Engineer: The target is a VOC family protein from Hyphomicrobiales: MQLWQNSKEYPLTSTDLKFRGGRNIAMKLPPHQYEATITFYRDTLGLDVKQTSDNSHAVDYGPIRLWLDRCVKASHAELWLDIGTNDTKAAAQHLAQKDVVRCDAIEELPANFDGYWIASPAGVVHIVSGYEDSGAV

The starting nanobody, numbered sequentially, is: QVKLQESGGGLVQPGGSLRLSCASSVPIFSFDIVGWYRQAPGKQRELVAGIRPFGRRDYADSVKGRFTISRDDAKNTVFLQMNSLTTEDTAVYYCNAKLFLGKDTYDYWGQGTQVTVSS

In silico complex, binder last:
């Protein structure tokens, strides 16, 4: 990966900024649909489903980790996606300049978590977070 | 090889606070879940708090409102802030990281750190 340095005129981040789709999808489920949805993936479809907490399950969905989350504030099911970026600060500036809506109040992130929530033009929630060249397995 | 190292345990009076740390030899986001379990004498190991790729945090009912899990990806470290401690919180606390692979769950464990709450 080669960095061209014309940084004298522009912040260094614009020429290096990258996004990639993540491998995690969270299905946020109203409480009344939560158990039936688990049953559907585990029993009807026969996929591997693991309980991860009192309010969440993880589904082995091929290349995707699909999280089934009980969400007491949800009135209908939603799918929240993830987007990785090599520079979360530069990404935030880029997205703000493109008038992308932040929705950080939708779910509290941990202190010092390197990421934030955005909504796509269709209102689909995405987390934007840093990724590292770690060679995920 | 994956190594998890806990610190911050100790003796504290009821109502007190402790902060546990878990340093990881690999990036935290490499796992599906990182968190804390505890085991009191004569009891089964139980989940205390977990954190996953979207930063979503899950807590056992017995600790909600008192404990806060957080992470610092730059330091490859996960924290458990424990407030308003009671004697029921006395246990060995283990850092855990999980990787889901097909039908299997691969667990990585630290050595544990003792938390003792007594007057």

Analyst: Every structure and outcome here is a computed prediction, not a laboratory measurement.

Engineer: What happens to binding with Pro53→Lys and Asp58→Asn in the nanobody's CDR2?

Analyst: Predicted binding gets much weaker. Pro53 originally rests against target Asn24, and Asp58 hydrogen-bonds to target Ser53. The mutant has no reliable pose to show which change matters.

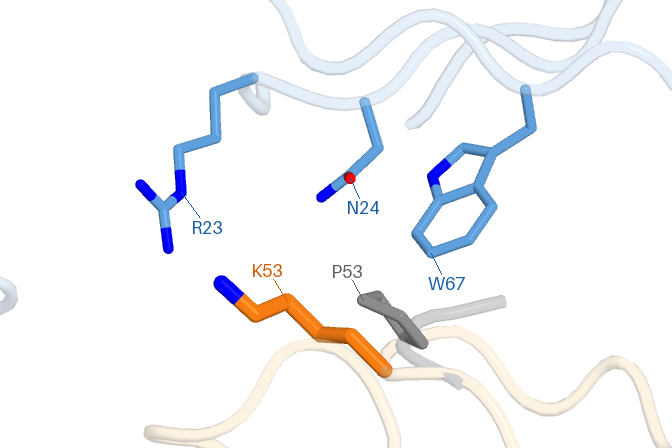
Pro53→Lys overlaid on the earlier pose, with the old side chain gray, the new one orange, and target Arg23, Asn24 and Trp67 blue. Throughout, dashed lines are the polar contacts of just the one model drawn; the text follows the consensus of the predictions, so the two can differ.

Engineer: After Asp32→Tyr and Pro53→Gly, does binding go down?

Analyst: Yes, predicted binding falls sharply, and the nanobody's placement becomes uncertain. Tyrosine cannot keep Asp32's salt bridge from CDR1 to target Arg65, and glycine may loosen CDR2.

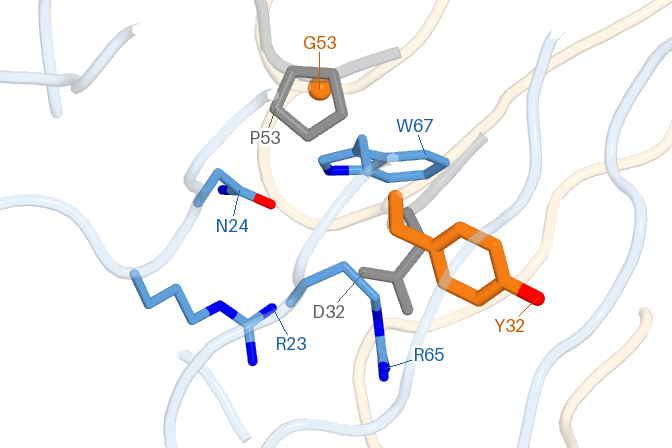
Asp32→Tyr and Pro53→Gly overlaid on the earlier pose, near target Asn24 and Arg65.

Engineer: Should Phe54→Lys with Gly55→Phe be avoided?

Analyst: Yes, modelled binding drops steeply, with no dependable pose. In CDR2, Phe54 nestles among target Asn24, Ile25, Ala26, Asp82, Trp117 and Ile127. Lysine probably suits that largely nonpolar pocket poorly, and a ring at 55 may crowd its neighbours.

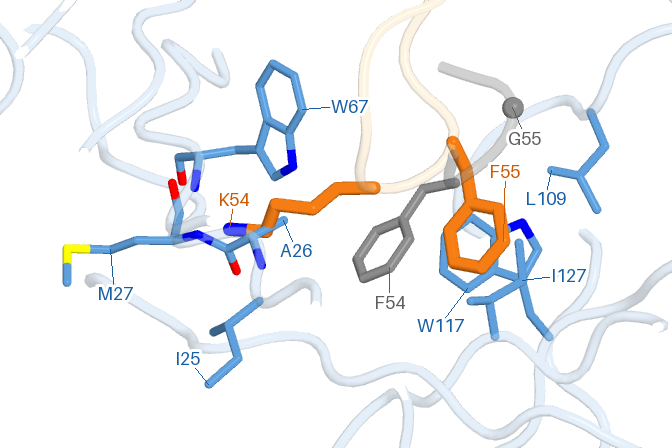
Phe54→Lys and Gly55→Phe overlaid on the earlier pose, near target Leu109, Trp117 and Ile127.

Engineer: Do Asp32→Trp, Phe54→Val and Thr105→Ser improve or spoil binding?

Analyst: They are predicted to spoil it badly. The new contacts are uncertain, but tryptophan removes the charge paired with target Arg65, and valine may underfill Phe54's pocket. Thr105, in CDR3, only grazes target Lys50 to begin with.

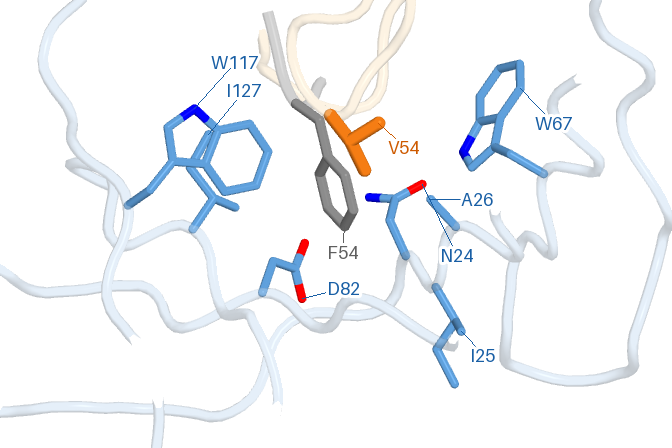
Phe54→Val overlaid on the earlier pose, near target Ile25, Trp117 and Ile127.

Engineer: What happens with Arg52→Leu, Arg56→Asp and Leu101→Val?

Analyst: Computed binding gets far weaker, and no convincing pose emerges. Both CDR2 arginines originally form salt bridges with target Asp69, and Arg56 also pairs with target Glu107, so aspartate there may be repelled. Leu101, in CDR3, has only marginal contact with target Arg65 to lose.

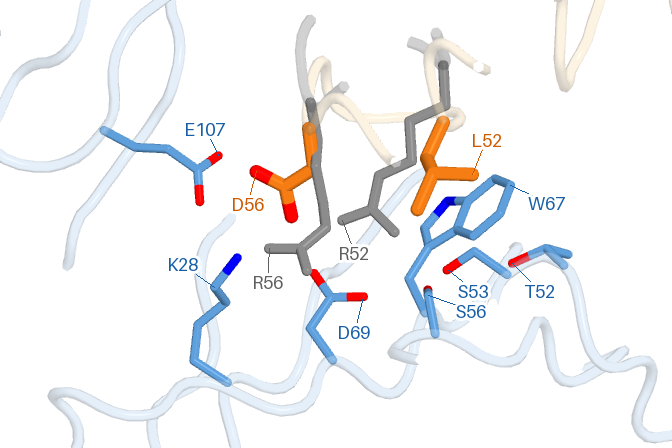
Arg52→Leu and Arg56→Asp overlaid on the earlier pose, near target Asp69 and Glu107.

Engineer: Does binding fall after Ser30→His, Phe54→Trp and Gly55→Glu?

Analyst: Yes, greatly in the prediction, leaving the pose unresolved. Tryptophan may be too large for Phe54's pocket, while glutamate brings charge where Gly55 skims nonpolar target Leu109, Pro110 and Phe113. Ser30, in CDR1, originally just brushes target Ser134.

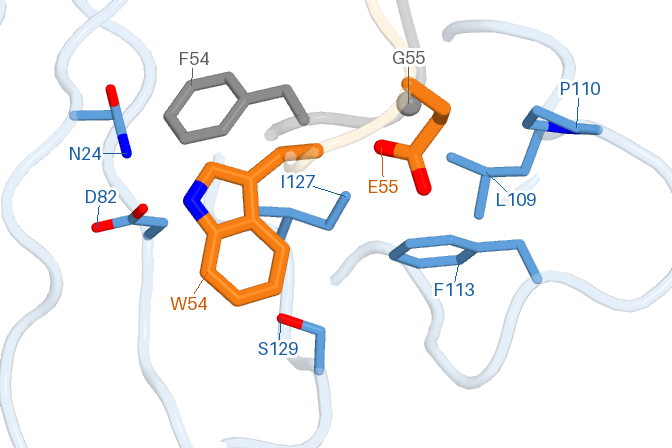
Phe54→Trp and Gly55→Glu with target Leu109, Pro110, Phe113 and Ile127.

Engineer: Should we avoid Ser30→Val, Arg52→Glu and Gly55→Leu?

Analyst: Yes, predicted binding drops, so the starting nanobody remains the best design so far. Glutamate could repel target Asp69, and leucine could crowd position 55, but there is no trustworthy pose to support either idea.

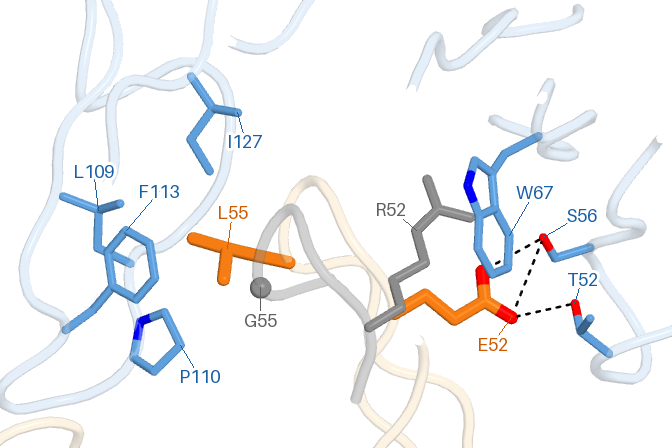
Arg52→Glu and Gly55→Leu with target Ser56, Trp67, Pro110 and Phe113.

Engineer: Do Phe29→Tyr, Gly55→Ala and Arg56→Met help or harm binding?

Analyst: They are predicted to help greatly, and all three carry forward. The pose shifts, and Ala55 settles against target Pro110 and Phe113, plausibly a good home for a methyl group. Tyr29, in CDR1, keeps the contact with target Glu132, while Met56 gives up the arginine's salt bridges. Elsewhere, binder Pro53 meets target Trp67 and binder Asp73 meets target Glu132. Binder Arg52 escapes the like charge of target Lys28, though binder Arg57 loses its bridge to target Glu108. No single mutation can take the credit.

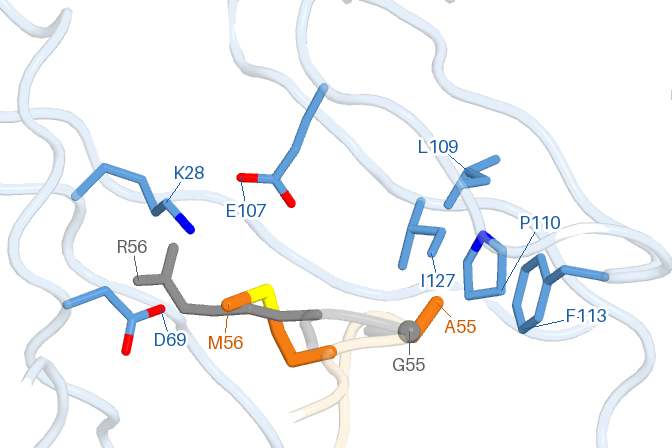
Arg56→Met and Gly55→Ala with target Lys28, Asp69, Glu107, Pro110 and Phe113.

Engineer: What if we add Asp32→Glu, Arg52→Gly and Phe100→Trp?

Analyst: Expected binding gets much weaker, with no clear placement. In CDR3, Phe100 lies against target Lys50, Thr52, Ala58 and Arg65, where tryptophan may not fit. Glutamate lengthens the acid paired with target Arg65, and glycine removes Arg52's side chain, so the cause is ambiguous.

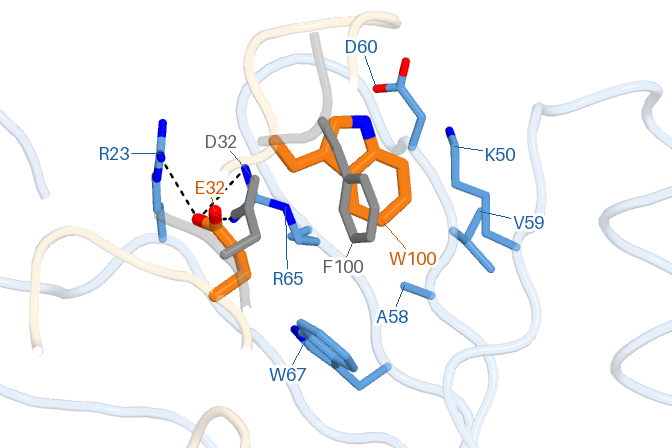
Phe100→Trp and Asp32→Glu with target Arg23, Lys50, Ala58 and Arg65.

Engineer: After Tyr29→Phe, Arg52→Pro and Phe100→Tyr, does binding go down?

Analyst: Yes, modelled binding falls a long way, and the pose is unreliable. Proline might distort CDR2, and a hydroxyl might not suit Phe100's site. The reversion also alters the ring touching target Glu132.

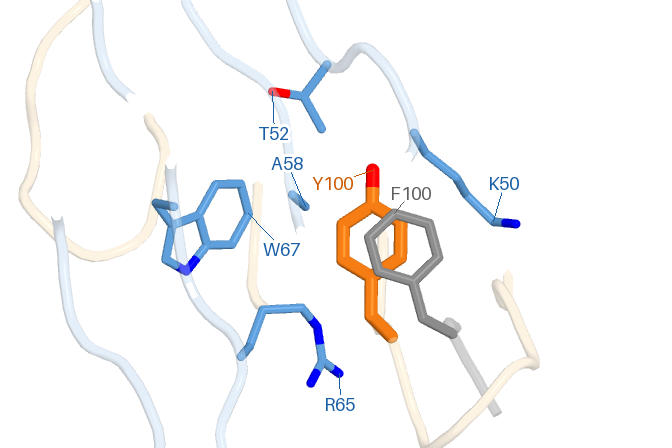
Phe100→Tyr with target Lys50, Thr52, Ala58 and Arg65.

Engineer: Should Tyr29→Ser, Gly102→Ser and Lys103→Ile be avoided?

Analyst: Yes, predicted binding drops heavily. Binder positions 29 and 73 both lose contact with target Glu132, although binder Asp58 gains a hydrogen bond to target Ser53. The two CDR3 positions make only glancing contact before and after, so the missing ring at 29 is a plausible but unproven cause.

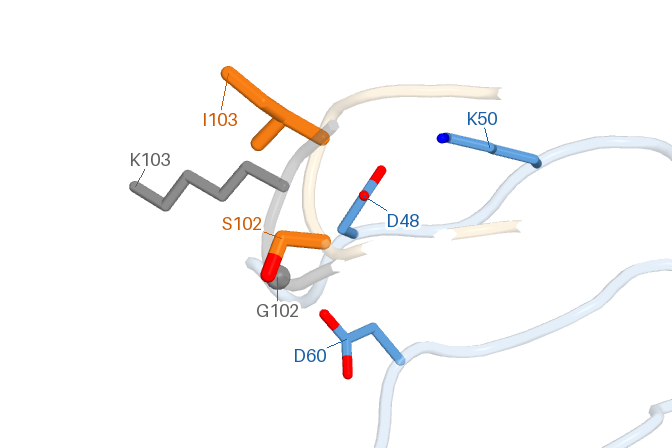
Lys103→Ile and Gly102→Ser with target Asp48, Lys50 and Asp60.

Engineer: Do Ala55→Ile and Arg57→Leu improve or spoil binding?

Analyst: They are predicted to spoil it. Both CDR2 residues gain a partner, target Leu109 for Ile55 and target Glu108 for Leu57, while binder Asp73 leaves target Glu132. These contacts don't readily explain the decline.

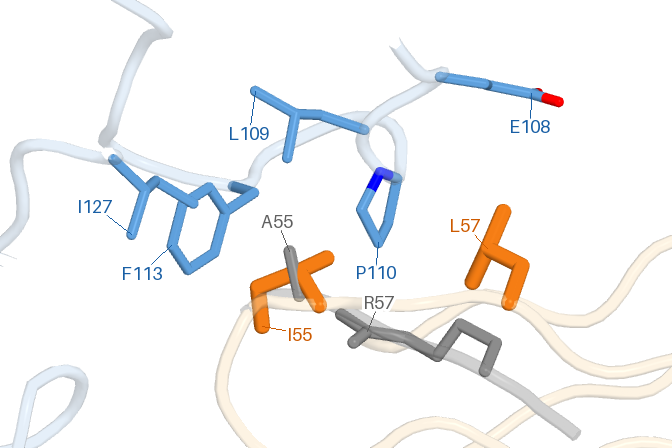
Ala55→Ile and Arg57→Leu with target Glu108, Leu109, Pro110 and Phe113.

Engineer: What happens with Arg52→Gly and Arg57→Ser?

Analyst: Predicted binding improves, making this mutant the best design so far. Neither new residue holds a steady contact: position 52 gives up target Ser56, Trp67 and Asp69, and position 57 gives up target Pro110. However, the pose shifts. Binder Tyr29 and Asp73 leave target Glu132, and the tyrosine now hydrogen-bonds to target Asn24 and the backbone of target Arg23. Smaller side chains may permit that rearrangement. Evidently Arg52→Gly can be tolerated, despite its earlier appearance in a weaker mutant.

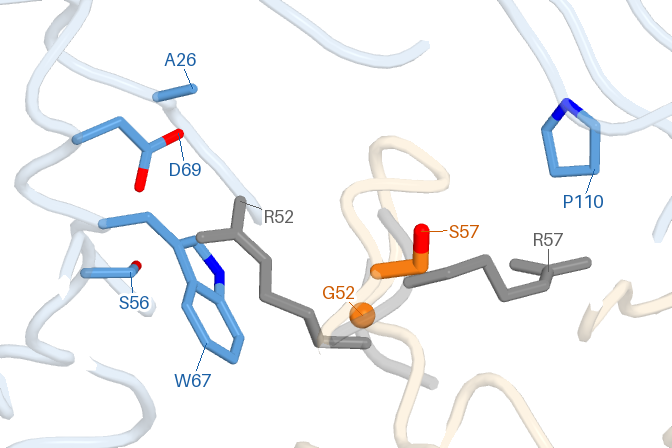
Arg52→Gly and Arg57→Ser with target Ser56, Trp67, Asp69 and Pro110.

Engineer: Does binding decline after Tyr29→Phe and Ala55→Gly?

Analyst: Yes, computed binding declines sharply. Lacking the hydroxyl, Phe29 loses the hydrogen bonds to target Arg23, Asn24 and Asp82 and leans on target Tyr131 instead. Gly55 scarcely reaches target Pro110 and Phe113. New binder contacts with target Phe113 and Asp114 apparently don't compensate. The hydroxyl, the methyl or both seem to matter.

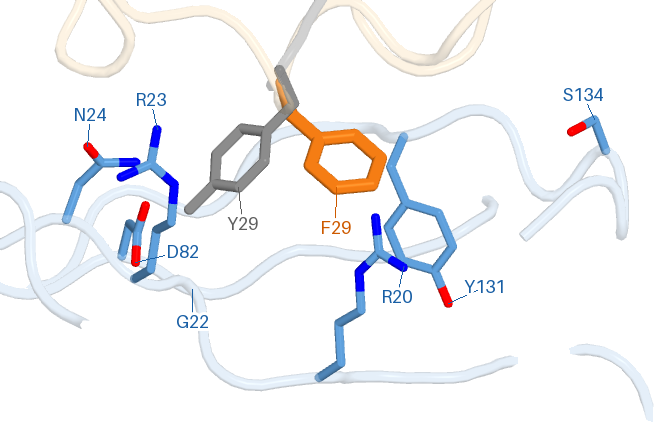
Tyr29→Phe with target Arg23, Asn24, Asp82 and Tyr131.

Engineer: Should we avoid Pro27→Asp, Gly52→Asn and Met56→Arg?

Analyst: No, they boost predicted binding and are kept. Asn52 reaches target Trp67, which glycine does not. Where Met56 simply rests against target Asp69, arginine forms salt bridges with target Asp69 and Glu107 and hydrogen-bonds to the backbone of target Arg70, probably outweighing repulsion from target Lys28. Position 27, in CDR1, has no lasting contact either way. The three contributions can't be separated.

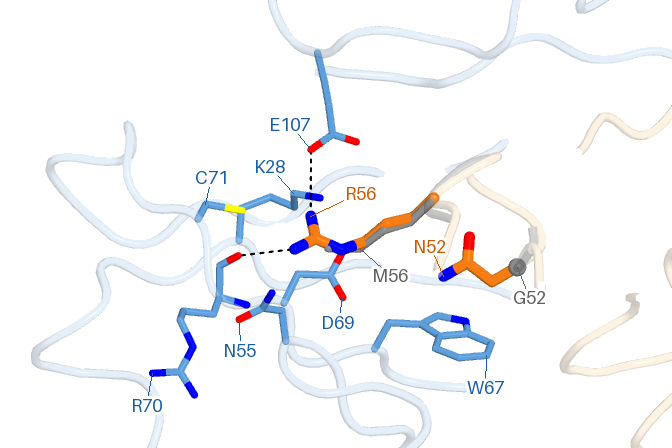
Met56→Arg and Gly52→Asn with target Lys28, Trp67, Asp69, Arg70 and Glu107.

Engineer: Which design is best overall?

Analyst: That mutant, which is predicted to bind far better than the start. Its net mutations are Pro27→Asp, Phe29→Tyr, Arg52→Asn, Gly55→Ala and Arg57→Ser, giving: QVKLQESGGGLVQPGGSLRLSCASSVDIYSFDIVGWYRQAPGKQRELVAGINPFARSDYADSVKGRFTISRDDAKNTVFLQMNSLTTEDTAVYYCNAKLFLGKDTYDYWGQGTQVTVSS

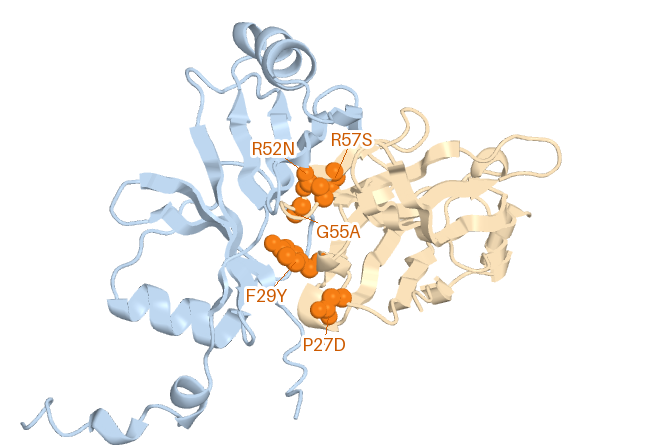
The final complex, with the target pale blue, the binder pale orange and side chains that differ from the start as orange spheres.

Engineer: What does this target want from a binder?

Analyst: The predictions favor three aromatic anchors on the binder: Phe54 in the pocket around target Trp117 and Ile127, Phe100 against target Lys50 and Arg65, and Tyr29 hydrogen-bonding to target Arg23, Asn24 and Asp82. They also favor complementary charges, with binder Asp32 facing target Arg23 and Arg65, and binder Arg56 facing target Asp69 and Glu107, though methionine is workable at 56. Compact nonpolar residues complete the fit: binder Pro53 against target Asn24 and Trp67, and binder Ala55 against target Pro110 and Phe113. Binder positions 52 and 57 don't need arginine.

The predictions disfavor replacing binder Asp32, Pro53, Phe54 or Phe100, removing Tyr29's hydroxyl, or putting a bulky or charged residue at 55. Every mutant combines several mutations, so each of these preferences is an inference.